Student: The target is an endonuclease domain-containing protein from Cytophagales, possibly just one domain of it.

Target sequence: MKELRRELRREQTEAEATLWSLLRDRQLDGVKFRRQHGFGRFIVDFYCPTSRLVIELDGSVHNSPEAKLADAERECALCDLGLSIMRFSNDEVMCSIDRVLEKIRENLT

Starting minibinder: GDEEDDYPDSLEDLIDDITHAFQLAIYEFKNYVRRNPNGKDAREVFRRLMREARKEAIKKIIKFFAA

Predicted structure:
Amino acid sequence: MKELRRELRREQTEAEATLWSLLRDRQLDGVKFRRQHGFGRFIVDFYCPTSRLVIELDGSVHNSPEAKLADAERECALCDLGLSIMRFSNDEVMCSIDRVLEKIRENLT
Amino acid sequence: GDEEDDYPDSLEDLIDDITHAFQLAIYEFKNYVRRNPNGKDAREVFRRLMREARKEAIKKIIKFFAA
Repeated sequence: MKELRRELRREQTEAEATLWSLLRDRQLDGVKFRRQHGFGRFIVDFYCPTSRLVIELDGSVHNSPEAKLADAERECALCDLGLSIMRFSNDEVMCSIDRVLEKIRENLT
Repeated sequence: GDEEDDYPDSLEDLIDDITHAFQLAIYEFKNYVRRNPNGKDAREVFRRLMREARKEAIKKIIKFFAA
């Protein structure tokens, strides 16, 4: 279990870096993204202020009742702030990056 | 994360950050009310949440104009 969790964390870090390398510096349609942005106690992977769009990279399934409850509370808080949330798996980023970018583009502005 | 990757670079971004701090405080107060419909401590909870949001807003303002 520790080995699987370490592997998943490493894969998530790689996917995050890959996507950031393509979002940073207004590379995608001239829009600004912020990385590891906080909404109070909630830290999101990427945030576009002009589109009020949050992007989350999720490489694992949450199986515990506590993890599922925490996810629901997080999603409710972000939606209450008027934010839209897109989620991509690590595999989507690493294996289908052009599709990921196109989907993000469709949700800007 | 890297602070360089998560900074407001315009007044609009700063306003957005400040707005969310207060919106989150209101969200947390709504949760308190749902859990405590008779709300005996509601005034104290509201004051604390607003004080915390104000502290965060002031920190962001100072950091923005000091950069």

Tutor: All structures and binding outcomes here are computed predictions, not measurements.

Student: Going by the predictions, would I regret ordering the binder with Asp16→Gln and Leu24→Phe?

Tutor: No, predicted binding improves, and this becomes the reference. Gln16 keeps the hydrogen bond to target Tyr47, and also packs against target Pro49 and hydrogen-bonds to its backbone. Leu24 lay against target Gly40 and Phe42; the larger ring reaches Phe39 and Arg41 too. Binder Gln23 loses its packing with target Leu81. Either mutation could account for the gain.

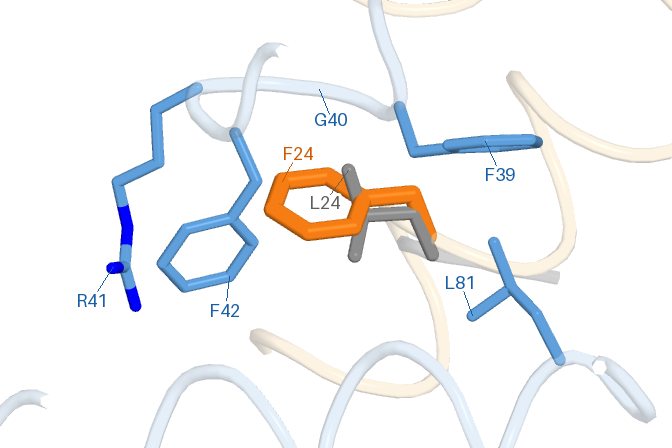
Leu24→Phe near target Phe39, Gly40, Arg41 and Phe42, with the old side chain gray, the new one orange and target residues blue. Only one of the repeated predictions is pictured each time, with dashes for its possible hydrogen bonds; the discussion ignores those that don't recur across predictions.

Student: My budget only covers predicted improvements. Does Asp17→Ser qualify?

Tutor: It doesn't; predicted binding drops sharply. Asp17, in the binder's first helix, forms a salt bridge with target Arg34. Serine is short and neutral, and the variant has no reliable placement on the target, which suggests that bridge is an anchor.

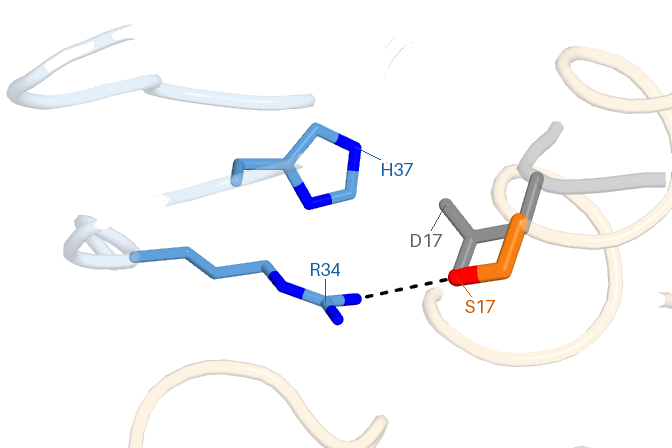
Asp17→Ser near target Arg34 and His37.

Student: Does predicted binding rise after Glu28→Tyr?

Tutor: No, it falls steeply. Tyrosine packs against target Arg41, where glutamate made a salt bridge. Binder Lys30 also loses its bridge to target Asp80, and binder Gln16 its packing on Pro49. A ring seems a poor substitute for the charge.

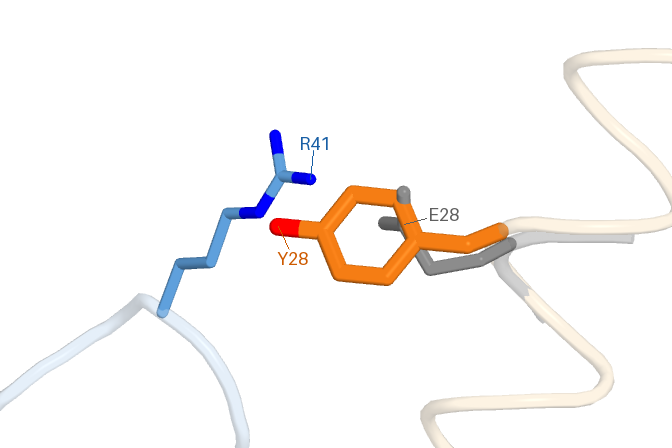
Glu28→Tyr beside target Arg41.

Student: Are Asp5→Met, Asp9→Glu and Arg35→Lys together predicted to strengthen or weaken binding?

Tutor: To weaken it. Asp5, in the binder's opening loop, packs on target Trp20 and holds target Arg35 by a salt bridge and a backbone hydrogen bond. Methionine keeps none of this. Glu9 preserves the bridges to target Arg26 and Lys32, while binder Lys35 only grazes target Glu73. Binder Tyr7 loses its backbone bond to Lys32, and binder Lys60 comes near the like-charged target Arg34. Losing Asp5 is a plausible cause, though it isn't isolated.

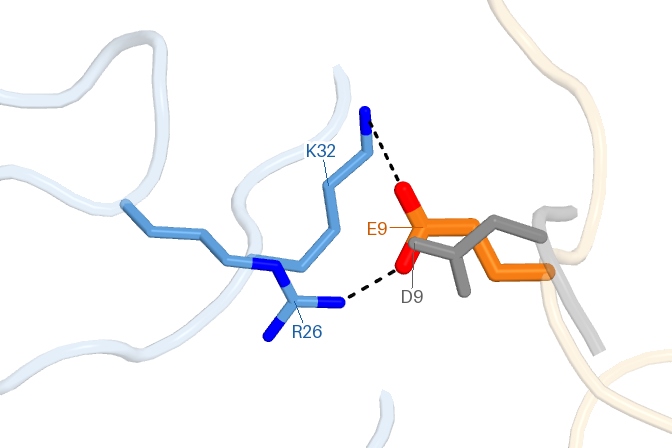
Asp9→Glu beside target Arg26 and Lys32.

Student: Would I regret ordering Gln16→Glu with Lys30→Arg?

Tutor: Probably; predicted binding gets worse. Glu16 keeps the bond to target Tyr47 and gains a salt bridge with target Arg52, but gives up Pro49. Unlike glutamine, it cannot donate a hydrogen bond to a backbone carbonyl, which may matter. Arg30 bridges to target Asp80 as lysine did.

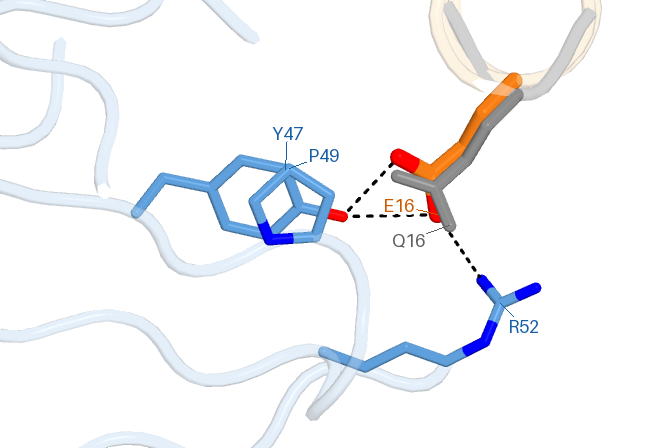
Gln16→Glu among target Tyr47, Pro49 and Arg52.

Student: Does His20→Asp earn a place in my budget?

Tutor: It does; predicted binding goes up, making this the reference. Histidine packed against target Phe39 and Leu81. Aspartate keeps Phe39 and adds a salt bridge to target Arg52. That pairing apparently outweighs the loss of Leu81, along with binder Gln16's bond to Tyr47 and its packing on Pro49.

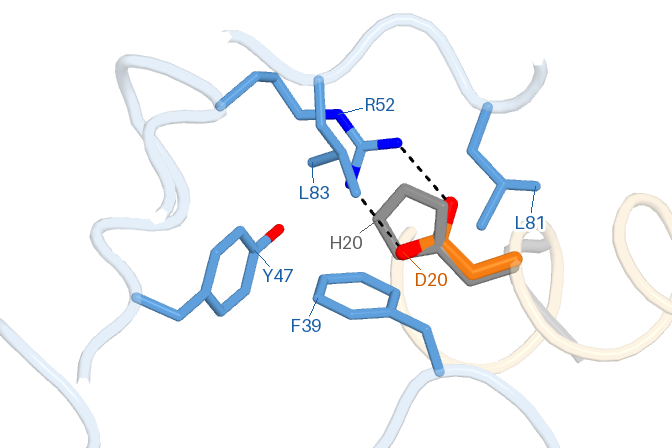
His20→Asp near target Phe39, Arg52 and Leu81.

Student: Tell me whether predicted binding rises with Tyr7→Glu, Pro8→Ala and Asp17→Glu.

Tutor: No, it falls a long way. Glu7 keeps the backbone bond to target Lys32. Pro8 rested against target Arg34, which alanine hardly reaches. Glu17 still bridges to Arg34 and adds packing on target His37, and binder Asp6 gains a backbone bond to Arg34. The contacts don't explain so large a drop, though losing proline might loosen the loop.

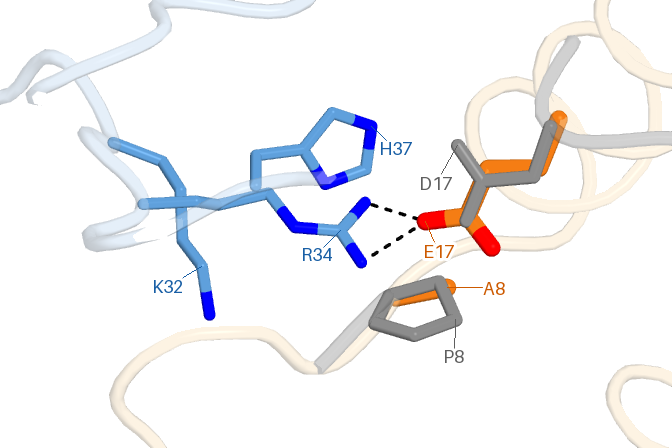
Asp17→Glu and Pro8→Ala near target Lys32, Arg34 and His37.

Student: Which way does the prediction go for Asp9→Ser, Asp17→Gln and Gln23→Tyr?

Tutor: Toward much weaker binding. No trustworthy complex emerges. Gln23 only brushed target Leu81, but the aspartates paired with target Arg26, Lys32 and Arg34. Neutralizing them is the likely problem, although their shares can't be separated.

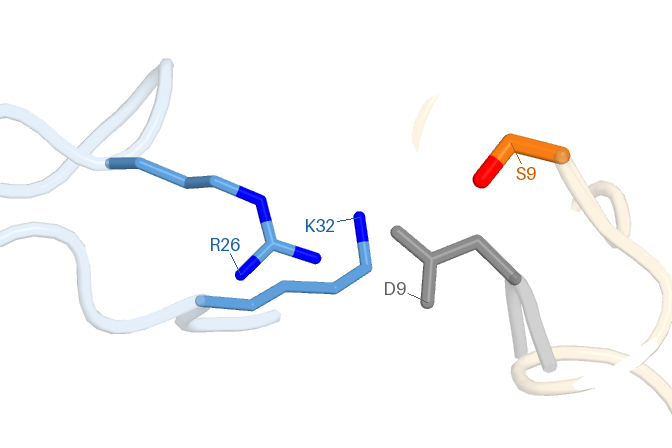
Asp9→Ser near target Arg26 and Lys32.

Student: Would Asp17→Thr, Phe24→Leu and Lys30→Arg be an order I'd regret?

Tutor: Probably; predicted binding is far worse. Thr17 scarcely touches target Arg34. Binder Asp6 loses its bridge to that arginine too, although binder Asp13 picks one up. Leu24 retains only target Phe42, from a patch that ran from Phe39 to Phe42 and included Leu81. Arg30 keeps target Asp80. The lost charge and the smaller side chain may both contribute.

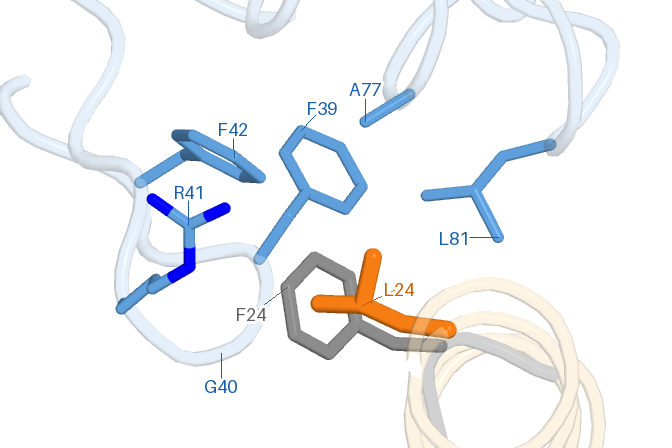
Phe24→Leu near target Phe39, Gly40, Arg41, Phe42 and Leu81.

Student: Is Ile18→Val worth funding as an improvement?

Tutor: No, predicted binding is flat. Neither side chain makes steady contact with the target, so trimming this helix position probably leaves the interface alone.

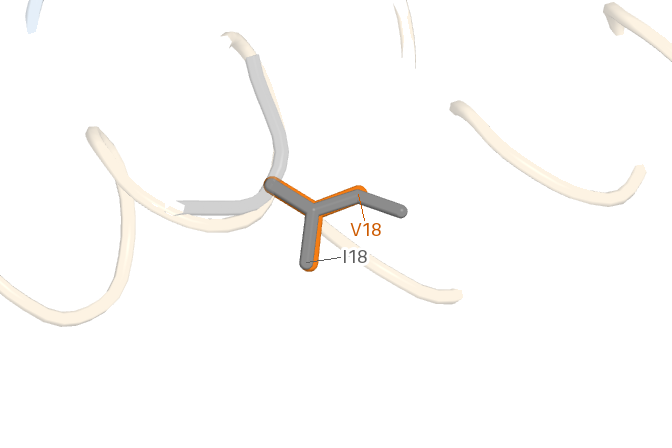
Ile18→Val, with no target residue close enough to draw.

Student: Does predicted binding go up with Asp5→Tyr, Asp13→Glu and Asp17→Glu?

Tutor: No, it goes down. Tyr5 abandons target Trp20 and Arg35 and merely skims Arg34. Glu13 keeps its packing on target Pro49 and adds bridges to target Lys32 and Arg34, while Glu17 holds its own bridge to Arg34. The extra pairs evidently don't compensate for losing Asp5, lengthening residue 17, or some other cost.

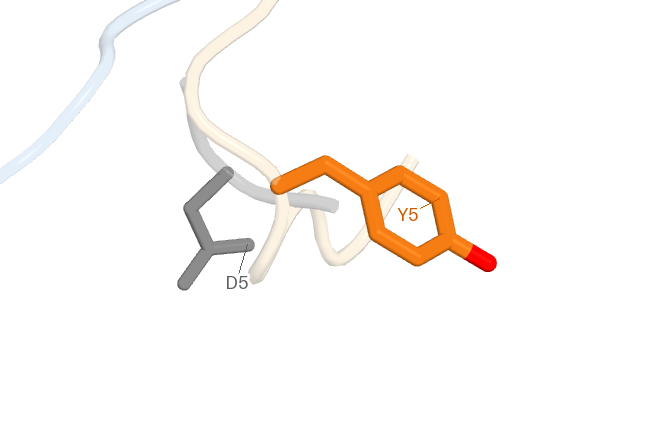
Asp5→Tyr, with the old binder laid onto the new pose and no target residue close enough to draw.

Student: Should Tyr7→Phe with Phe24→Pro strengthen or weaken binding?

Tutor: They are predicted to weaken it greatly. Phe7 loses the backbone bond to target Lys32. Pro24 touches only target Gly40 and Leu81, and binder Gln23 packs on Leu81 again. Proline cannot cover the aromatic patch and tends to disrupt helices, so it is the likelier culprit.

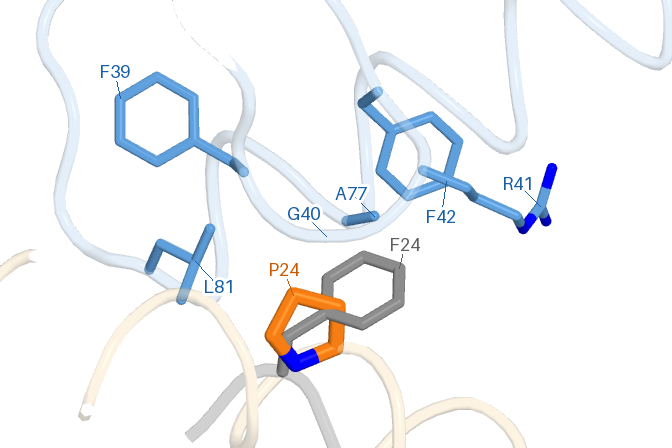
Phe24→Pro near target Phe39, Gly40, Phe42 and Leu81.

Student: Any regrets if I order Gly1→His?

Tutor: Not really; predicted binding is unchanged. Neither residue holds the target steadily from this tip of the chain, so the reference stays.

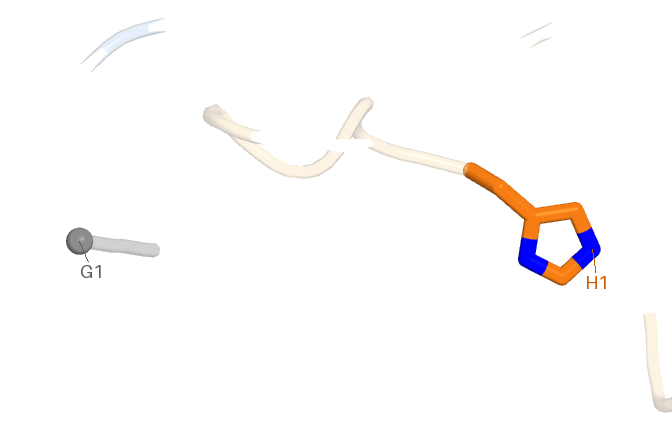
Gly1→His, with the old binder laid onto the new pose and no target residue close enough to draw.

Student: Do Asp17→Pro, Phe24→Lys and Lys30→Met meet my budget rule?

Tutor: They don't; predicted binding plunges, and the binder's position becomes uncertain. The mutations remove the charges that paired with target Arg34 and Asp80, put proline in a helix, and place a positive charge where the ring lay beside target Arg41. Any of these could hurt.

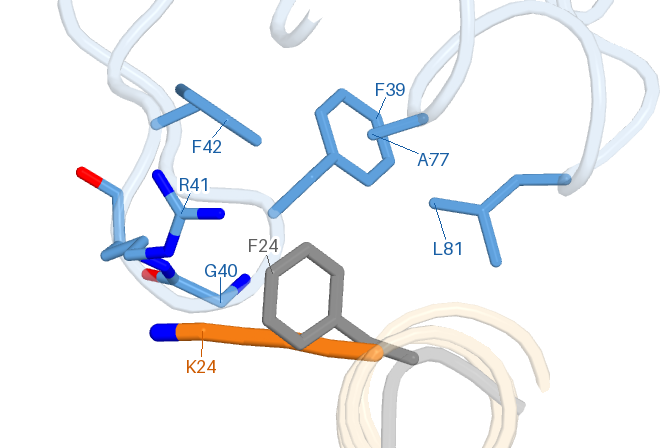
Phe24→Lys, with the variant laid onto the earlier design's pose near target Phe39, Gly40, Arg41 and Phe42.

Student: Does predicted binding rise with Lys30→Arg alone?

Tutor: No, it stays flat. Either positive side chain bridges to target Asp80. This suggests that the earlier rounds containing Arg30 suffered from their other mutations, including Gln16→Glu, though that round had a different reference.

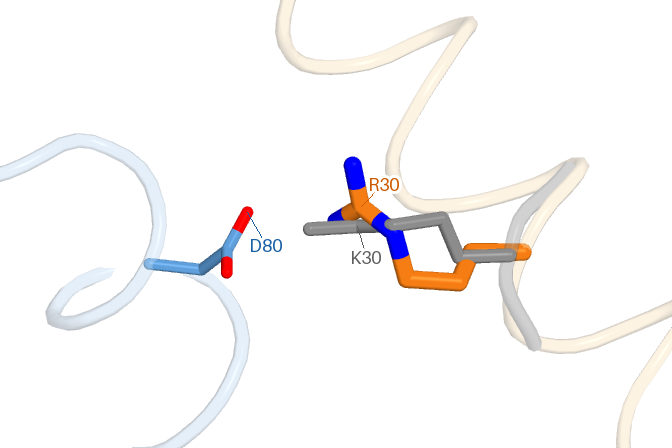
Lys30→Arg beside target Asp80.

Student: Is Glu3→Asn predicted to strengthen or weaken binding?

Tutor: Neither; predicted binding stays about the same. Glu3 had no steady partner, and asparagine hydrogen-bonds to the backbone of target Arg35. A bond from a flexible end may be worth little.

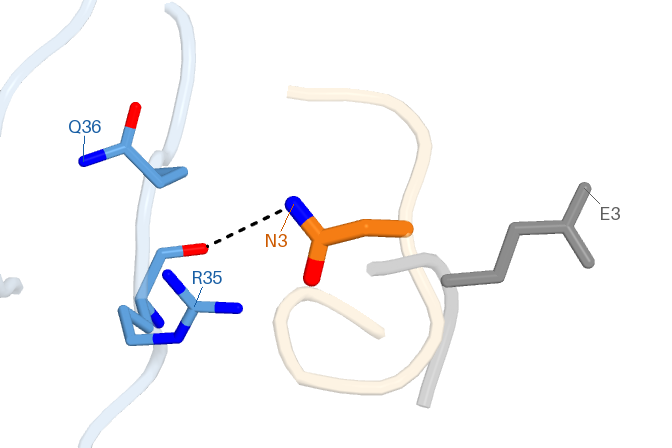
Glu3→Asn near target Arg35 and Gln36.

Student: Would I be sorry to order Asp5→Asn with Gln23→Glu?

Tutor: Probably; predicted binding gets worse. Asn5 keeps the packing on target Trp20 and the backbone bond to target Arg35, but loses the salt bridge. Residue 23 just brushes target Leu81 either way. That points to Asp5's charge, consistent with the methionine and tyrosine rounds, though none changes it alone.

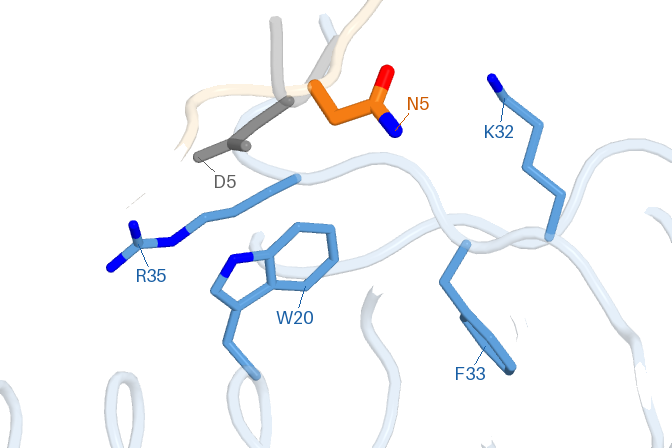
Asp5→Asn near target Trp20 and Arg35.

Student: Can my budget take Glu3→Asn, Tyr7→Met and Tyr27→Phe together?

Tutor: Yes, predicted binding goes up, and this becomes the reference. Asn3 lightly touches target Arg35 and Gln36. Met7 keeps the backbone bond to target Lys32, and binder Asp6 gains one to target Arg34. Phe27 packs against target Cys76, Ala77 and Asp80 as tyrosine did, so the hydroxyl seems dispensable. Asn3 alone made no difference, which points toward the other mutations or the combination, but the contacts don't settle it.

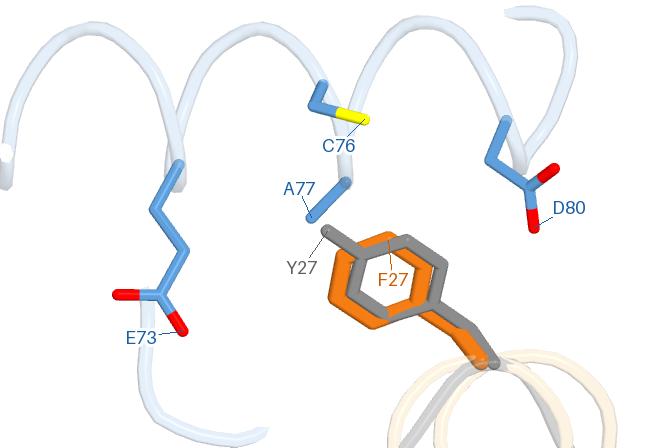
Tyr27→Phe near target Cys76, Ala77 and Asp80.

Student: Does predicted binding rise after Ile62→Arg?

Tutor: No, it stays level. This position in the binder's second helix has no steady target contact before or after.

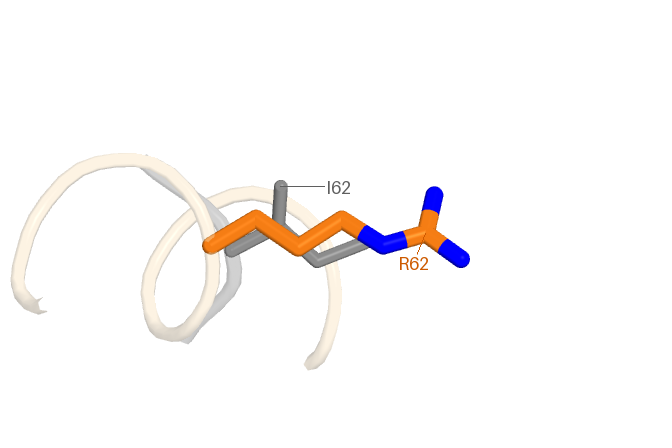
Ile62→Arg, with no target residue close enough to draw.

Student: Which design comes out best overall?

Tutor: The one carrying Glu3→Asn, Tyr7→Met, Asp16→Gln, His20→Asp, Leu24→Phe and Tyr27→Phe. It is predicted to bind far better than the start, with a confidently modelled interface.

Final sequence: GDNEDDMPDSLEDLIQDITDAFQFAIFEFKNYVRRNPNGKDAREVFRRLMREARKEAIKKIIKFFAA

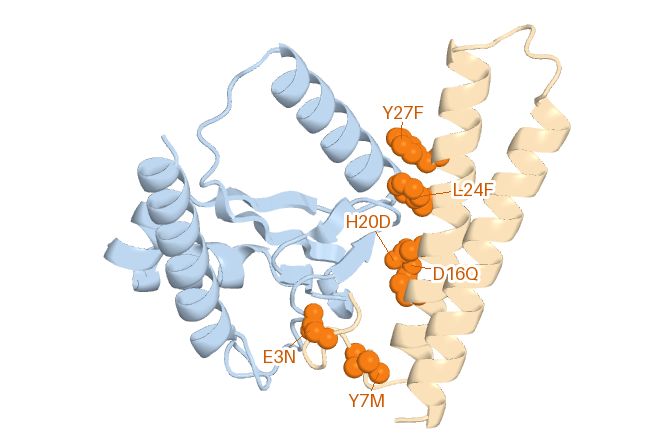
The final complex, with the target pale blue, the binder pale orange and side chains that differ from the start as orange spheres.

Student: So what does this target want from a binder?

Tutor: The predictions favor acidic side chains facing its basic residues. The clearest cases are binder Asp17 against target Arg34, Asp20 against Arg52 and Glu28 against Arg41. In the loop, binder Asp5 pairs with target Arg35, Asp6 with Arg34, and Asp9 with Arg26 and Lys32, backed by main-chain hydrogen bonds.

They also favor phenylalanine at binder position 24, over target Phe39 to Phe42, and at 27, against target Cys76 and Ala77. Glutamine appears to suit position 16, and either lysine or arginine at 30 can meet target Asp80.

They argue against neutralizing the key acids or putting a smaller, charged or helix-breaking residue at 24. Every variant replacing Asp17 fares worse, even those with glutamate, though only serine appears alone. The mutations at binder positions 1, 18 and 62 bring no predicted gain.